The target was an Enterobacterales protein containing a lysozyme inhibitor LprI-like N-terminal domain, and the binder was an 80-residue miniprotein.

Target sequence: MKKGLLTIVLFLCSVSAHAKAPLGKDIDDSLERCKNVASATQAISSCYQTAMKAWDAELNNQYKLLLKDQSVAAQEKLKIAQRGWVKYKDDYFLAINAFYQQEQGTVWGLVASETKLNVIKEKAIDLDRLRRSTNLSGE

Starting binder sequence: SSPIERGKNALAQQMDELLDVANENAKNPTVSDELIRQIREFIDAFIRAQNGGEADASVIAAFRKRASELLEEVKRQRAQ

The predicted pose of the binder on its target:
């Protein structure tokens, strides 16, 4: 008798674990499409402003999801940390602007926009990662 | 300023010239849509490279070479 059916199981679970779309892929794709049709510096800058608003909304959504299932004590500490991060972000954006304003050329304003966008995006991803970090083996 | 800093400044000036080409072309087309597409892709590549924090002289030289090629093609098309 042939016993060739016992080696199948491991590959199906691995494939499922890798299938998730990155957070905010739709926002990043929309930014790229906007930039692909932008004709000038102001149009490119408007693309970044739109993407920053969308990532800010995603950040706030991830923050609300993070708080939803936590104890009162954990919620309080998370709220304190979030207020601190907002202050940090506001100060850091001023510093990023001042840093790139030292450079000659208007293109550096666009570099500053990309840098600031990534600060918001990375925080949104960080909050999603924190919320998901206790989802062991029961995914 | 250092040679790397002078190279960065020259590249930034080329980038601003390319942005000006795109702005002018939107008002009064003088170059092809394909050239404008190449200029946009190049500017975006520059922005992404700077966000990575690279200041390598060879990277700057490669960007300057490409910027010069695009600007020469702008001149060629505008002369037609």
């Amino acid at each position: 008798m042939k016993k060739g059916l016992l080696t199948i199981v491991l590959f199906l679970c691995s494939v499922s674990a890798h299938a998730k779309a990155p957070l905010g892929k739709d926002i990043d794709d929309s930014l790229e499409r906007c930039k692909n049709v932008a004709s000038a510096t102001q149009a490119i800058s408007s693309c970044y402003q739109t993407a920053m608003k969308a990532w800010d909304a995603e950040l706030n959504n991830q923050y609300k999801l993070l708080l939803k299932d936590q104890s009162v004590a954990a919620q309080e500490k998370l709220k304190i940390a979030q207020r601190g991060w907002v202050k940090y972000k506001d100060d850091y954006f001023l510093a990023i602007n001042a840093f790139y304003q030292q450079e000659q050329g208007t293109v550096w304003g666009l570099v500053a926009s990309e840098t600031k966008l990534n600060v918001i995006k990375e925080k949104a991803i960080d909050l999603d990662r924190l919320r998901r970090s206790t989802n062991l083996s029961g995914e | 300023s250092s040679p790397i800093e002078r190279g960065k400044n020259a590249l930034a000036q080329q980038m601003d010239e390319l942005l000006d080409v795109a702005n002018e072309n939107a008002k009064n087309p003088t170059v092809s849509d394909e050239l404008i597409r190449q200029i946009r892709e190049f500017i975006d590549a520059f922005i992404r490279a700077q966000n990575g924090g690279e200041a390598d002289a060879s990277v700057i030289a490669a960007f300057r070479k490409r910027a010069s090629e695009l600007l020469e093609e702008v001149k060629r098309q505008r002369a037609q």

The site centred on the target's hydrophobic V107, W108, L110 and V111, bordered by acidic E103 and E114 and by a more polar stretch from E32 to T41. The binder covered it with its first two helices. All structures and effects described here came from computational prediction, and binding was never measured. Each variant was built on, and compared with, the best design so far, called the incumbent.

## Variant 1: position 26

Replacing A with S at position 26 was predicted to be neutral. Both side chains only grazed target S39 from the first helix, so the added hydroxyl found no steady partner. The starting design remained the incumbent.

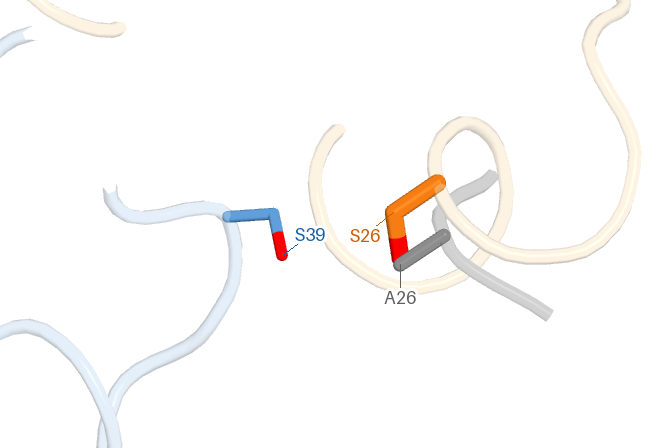
A to S at position 26 beside target S39, with the old side chain gray, the new one orange and target residues blue. Here and below, any dashes link polar atoms that lie close in one sampled model; the discussion ignores those that don't recur across predictions.

## Variant 2: position 51

N to A at position 51 was predicted to be strongly beneficial and was carried forward. On the second helix, asparagine had rested against target E114 and hydrogen-bonded to T115, whereas alanine kept only the E114 contact. A small side chain may have fitted more easily here. Binder R48 also gained a salt bridge to target E32, but that had appeared in the neutral first variant too.

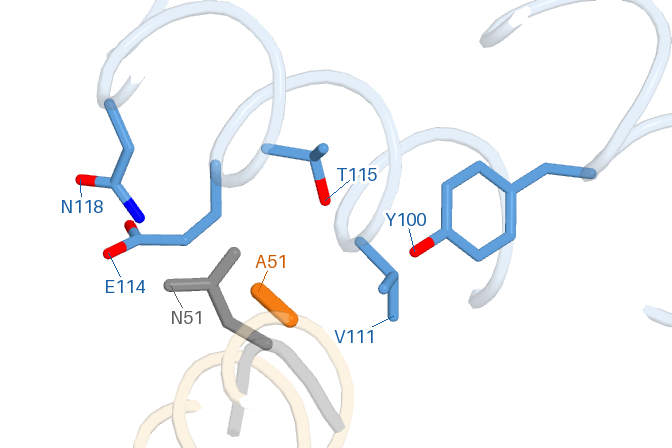
N to A at position 51, with target Y100, V111, E114, T115 and N118.

## Variant 3: position 22

The prediction for A to K at position 22 was neutral, leaving the incumbent in place. Alanine had brushed target S39, while lysine hydrogen-bonded to the backbone of target A38. Binder R40 lost its own bond to that backbone, so one donor may simply have displaced another.

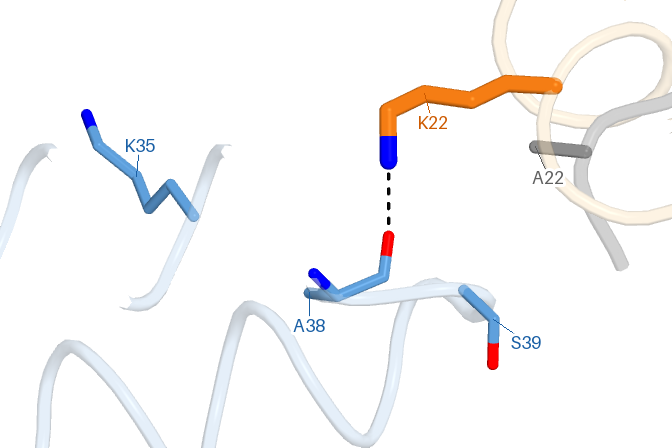
A to K at position 22, near target K35, A38 and S39.

## Variant 4: positions 16 and 44

Together, D to S at position 16 and D to K at position 44 were predicted to be deleterious and were dropped. Binder D16 had hydrogen-bonded to the target's T106 side chain and the backbone of T106 and V107; serine made no lasting contact. Position 44 traded a salt bridge with target K35 for one with E32 and added a hydrogen bond to N36. Losing the D16 network seemed the likelier cause, although neither replacement was tested alone.

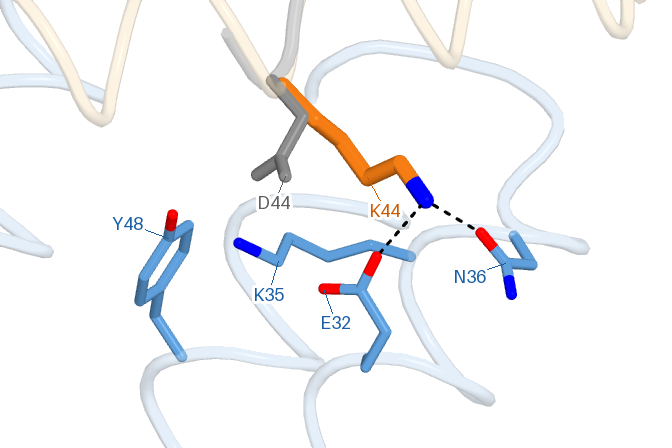
D to K at position 44, among target E32, K35, N36 and Y48.

## Variant 5: positions 40 and 51

Combining R to A at position 40 with A to L at position 51 was predicted to be strongly deleterious, so neither was kept. Arginine's hydrogen bonds to the backbone of target N36 and A38 vanished, leaving alanine scarcely reaching K35. Leucine gave up the contact with target E114 and only skimmed W108. Lost reach at 40, added bulk at 51, or both could have been responsible.

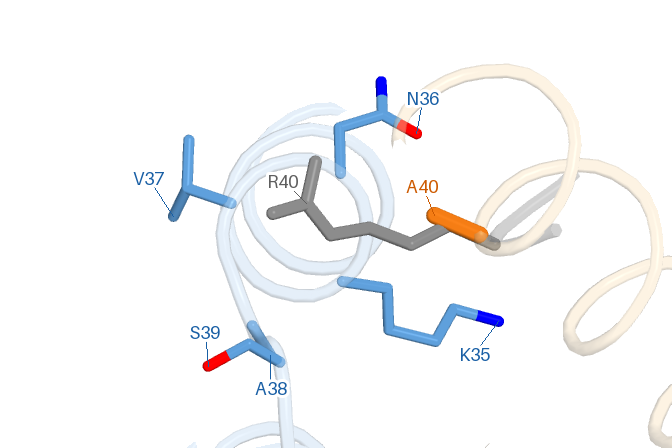
R to A at position 40, alongside target K35 through S39.

## Variant 6: position 19

L to Y at position 19 was predicted to be deleterious, and the incumbent stood. Leucine had nestled against target V107 and L110; tyrosine kept L110 but exchanged V107 for I44. Binder N23 and R40 also lost contacts, suggesting that the larger ring disturbed the neighbouring fit.

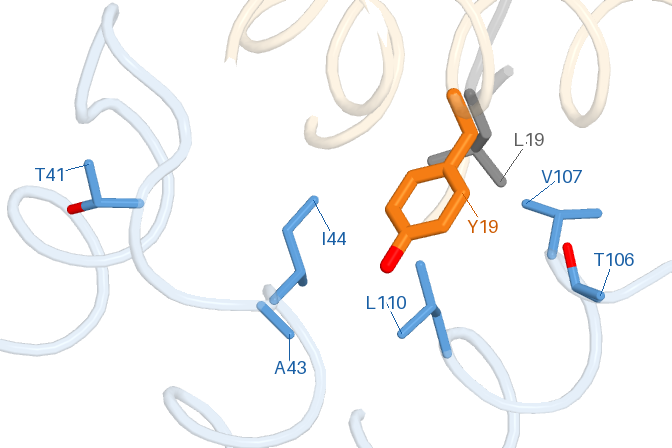
L to Y at position 19, with target residues including I44, V107 and L110.

## Variant 7: position 12

A deleterious effect was predicted for A to Y at position 12, which was discarded. Both residues lay against target W108, and nothing was lost elsewhere, so the contacts did not explain the result. Room beside the tryptophan may have been limited.

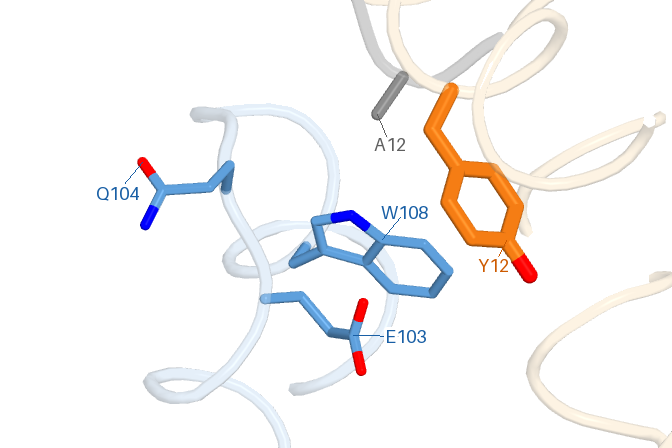
A to Y at position 12, near target E103, Q104 and W108.

## Variant 8: positions 19 and 48

L to F at position 19 with R to N at position 48 was predicted to be strongly deleterious, and the pair was rejected. Phenylalanine touched target T41, I44 and L110 but, like tyrosine, abandoned V107. Asparagine lost arginine's salt bridge to target E32 and hardly reached E114. Poorer hydrophobic fit and the missing charge pair may both have contributed.

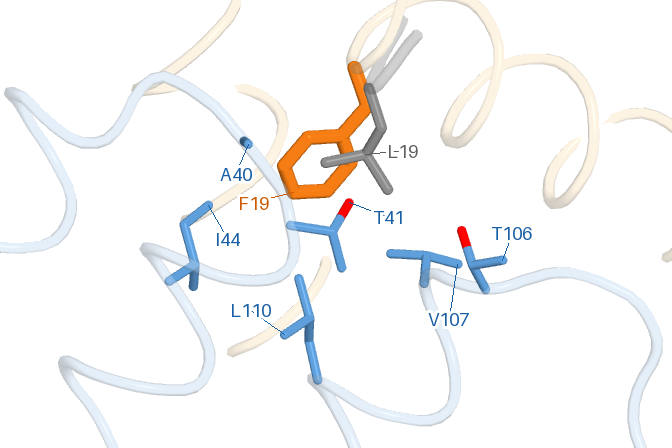
L to F at position 19, with target residues including T41, I44, V107 and L110.

## Variant 9: position 50

Q to F at position 50, predicted to be strongly beneficial, gave a new incumbent. Both side chains sat against target W108 and V111, but an aromatic ring probably suited this nonpolar surface better than an amide, which is costly to remove from water. Nearby, binder F46 regained contact with target V111 as binder I47 lost it.

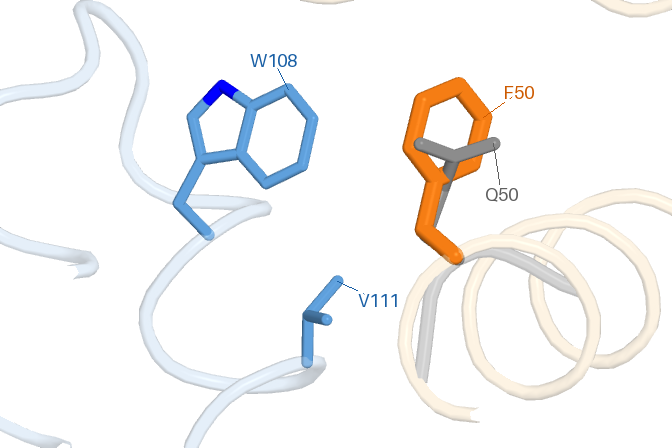
Q to F at position 50, beside target W108 and V111.

## Variant 10: position 4

I to L at position 4 was predicted to be neutral and was not retained. Neither of these similar side chains, near the start of the first helix, consistently reached the target.

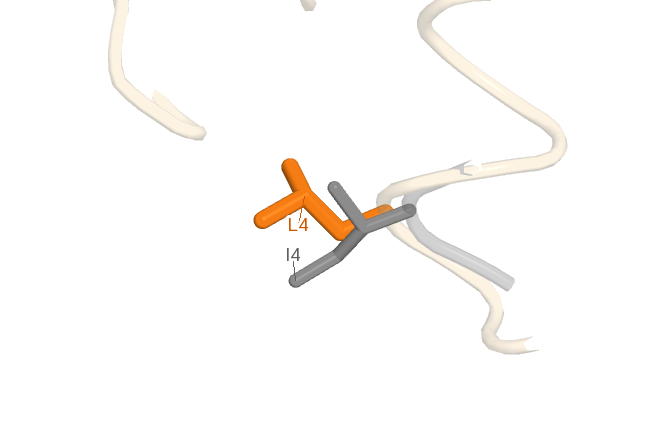
I to L at position 4, with no target residue close enough to draw.

## Variant 11: positions 1 and 9

For S to M at position 1 plus N to E at position 9, the predicted effect was neutral, and neither was adopted. Position 1, in the terminal loop, had no stable target partner either way. At position 9, asparagine had grazed target E103 and Q104 and glutamate grazed only Q104, so little seemed at stake.

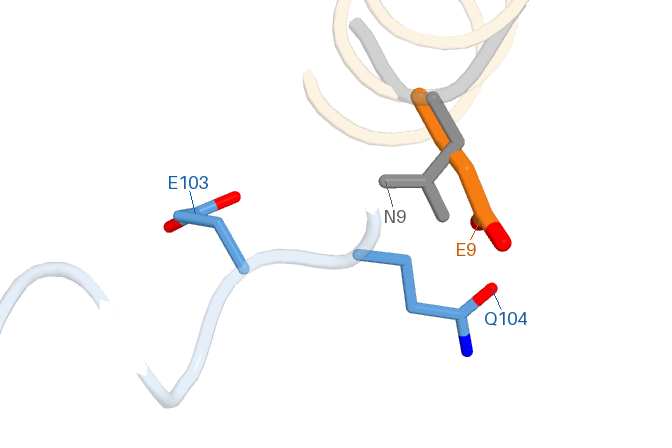
N to E at position 9, near target E103 and Q104.

## Variant 12: position 44

D to H at position 44 was predicted to be neutral, leaving the incumbent unchanged. Aspartate had paired with target K35 while sitting near the like-charged E32. Histidine instead leaned on K35 and hydrogen-bonded to its backbone. Giving up both an attraction and a repulsion may have roughly balanced out.

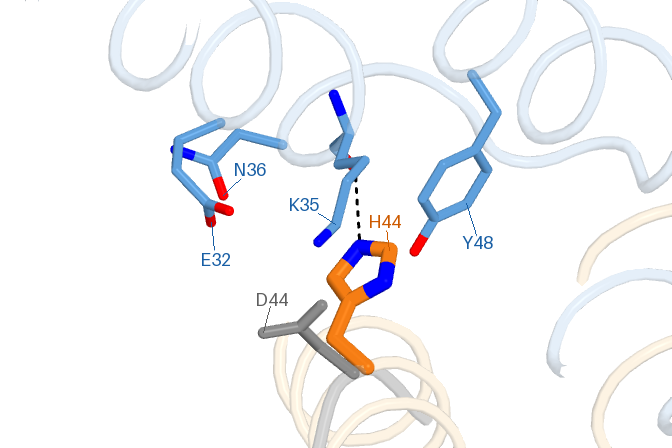
D to H at position 44, among target E32, K35, N36 and Y48.

## Variant 13: position 9

N to D at position 9 came out neutral in the prediction and was set aside. Where asparagine had lightly touched target E103 and Q104, aspartate put a negative charge near the acidic E103. Water may have screened the repulsion at this edge of the interface.

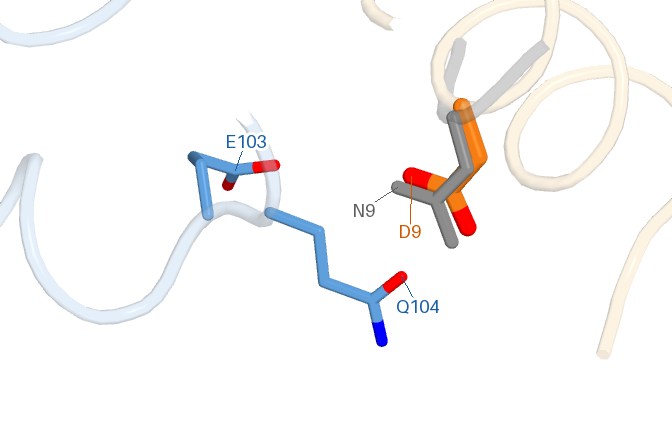
N to D at position 9, beside target E103 and Q104.

## Variant 14: positions 22 and 23

A to L at position 22 and N to E at position 23 were jointly predicted to be beneficial, and both entered the incumbent. Leucine settled against target S39, which alanine had only brushed. Glutamate preserved asparagine's contact with target A40 and its backbone-to-backbone hydrogen bond with S39. Binder R40 also gained hydrogen bonds to target V37 and S39. Fuller coverage of this loop plausibly helped, but the credit could not be divided.

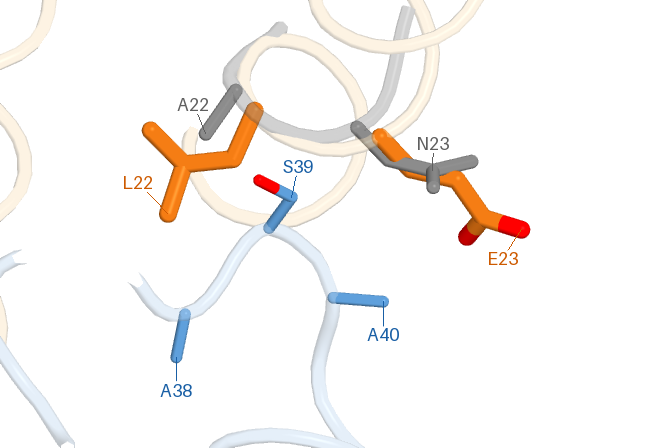
A to L at position 22 and N to E at position 23, with target A38, S39 and A40.

## Variant 15: position 40

R to M at position 40 was predicted to be neutral, so arginine stayed. Its hydrogen bonds along target N36 to S39 gave way to methionine packing against K35 and I44, and binder L22 lost contact with target S39. Nonpolar contact apparently compensated for the polar network.

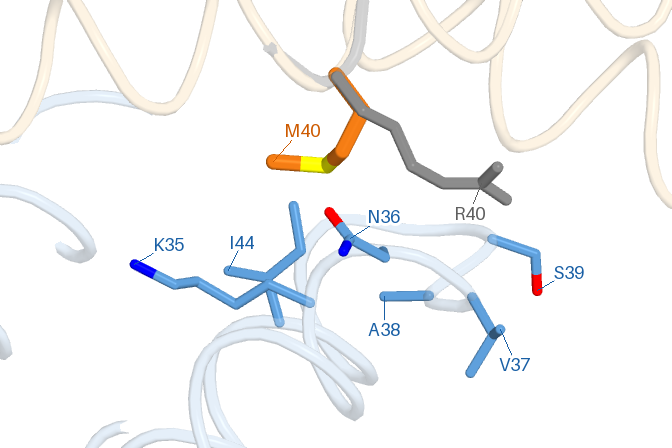
R to M at position 40, with target K35 through S39 and I44.

## Variant 16: positions 8 and 44

Pairing K to T at position 8 with D to W at position 44 had a neutral predicted effect, and neither was kept. Threonine still touched target W108 but lost lysine's salt bridge to E103. Tryptophan replaced aspartate's bridge to target K35 with packing against K35 and I44. Either both bridges mattered little, or the new packing offset their loss.

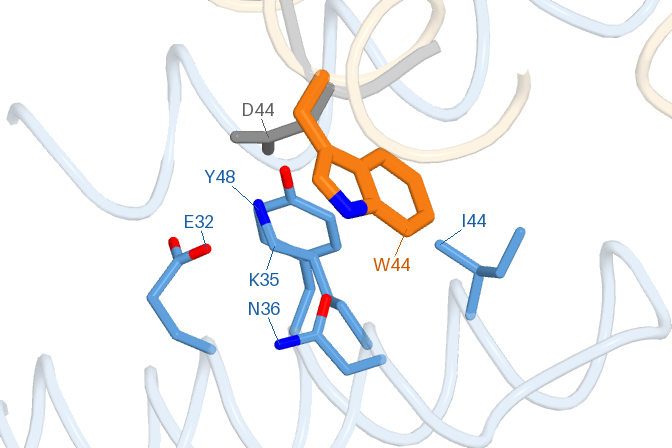
D to W at position 44, among target E32, K35, N36, I44 and Y48.

## Variant 17: positions 16 and 40

D to E at position 16 with R to L at position 40 was predicted to be neutral, and the incumbent held. Glutamate reproduced aspartate's hydrogen bonds to target T106 and V107, suggesting that the carboxylate mattered more than side-chain length. Leucine lost arginine's hydrogen bonds but stayed against target N36.

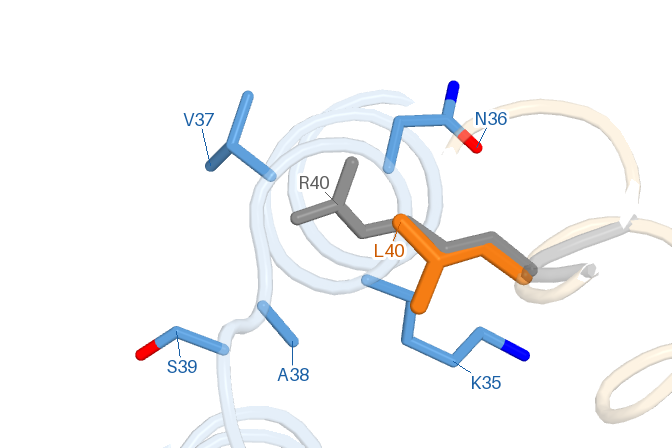
R to L at position 40, alongside target K35 through S39.

## The final design and what the predictions favored

Variant 14 was the best overall, with a large predicted improvement over the start. It carried N to A at position 51, Q to F at position 50, A to L at position 22 and N to E at position 23.

Final binder sequence: SSPIERGKNALAQQMDELLDVLEENAKNPTVSDELIRQIREFIDAFIRAFAGGEADASVIAAFRKRASELLEEVKRQRAQ

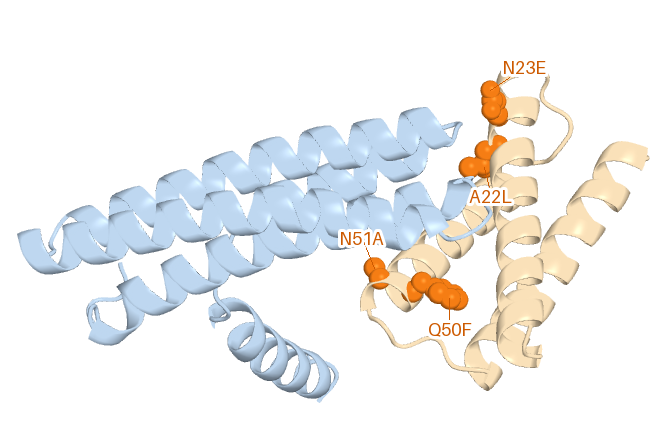
The final complex, with the target pale blue, the binder pale orange and side chains that differ from the start as orange spheres.

The predictions favored nonpolar side chains of the appropriate size over the target's V107, W108, L110 and V111. On the binder, this meant phenylalanine at 50, leucine at 19 and alanine at 12, with another alanine at 51 beside target E114. Binder M15, F46 and I47 also covered the patch but were never varied.

Around that core, the predictions favored a carboxylate at 16 to meet the backbone of target T106 and V107, and the binder's L22 and E23 together against target S39 and A40. Position 40 accepted arginine, methionine or, in a paired variant, leucine. Position 44 was fairly tolerant, and replacements at 1, 4 and 9 made little difference.

The predictions argued against tyrosine at 12 or 19 and against amide side chains at 50 and 51. With less certainty, because these replacements came in pairs, they also discouraged serine at 16, phenylalanine at 19, alanine at 40, leucine at 51 and removing the arginine at 48 that faced target E32.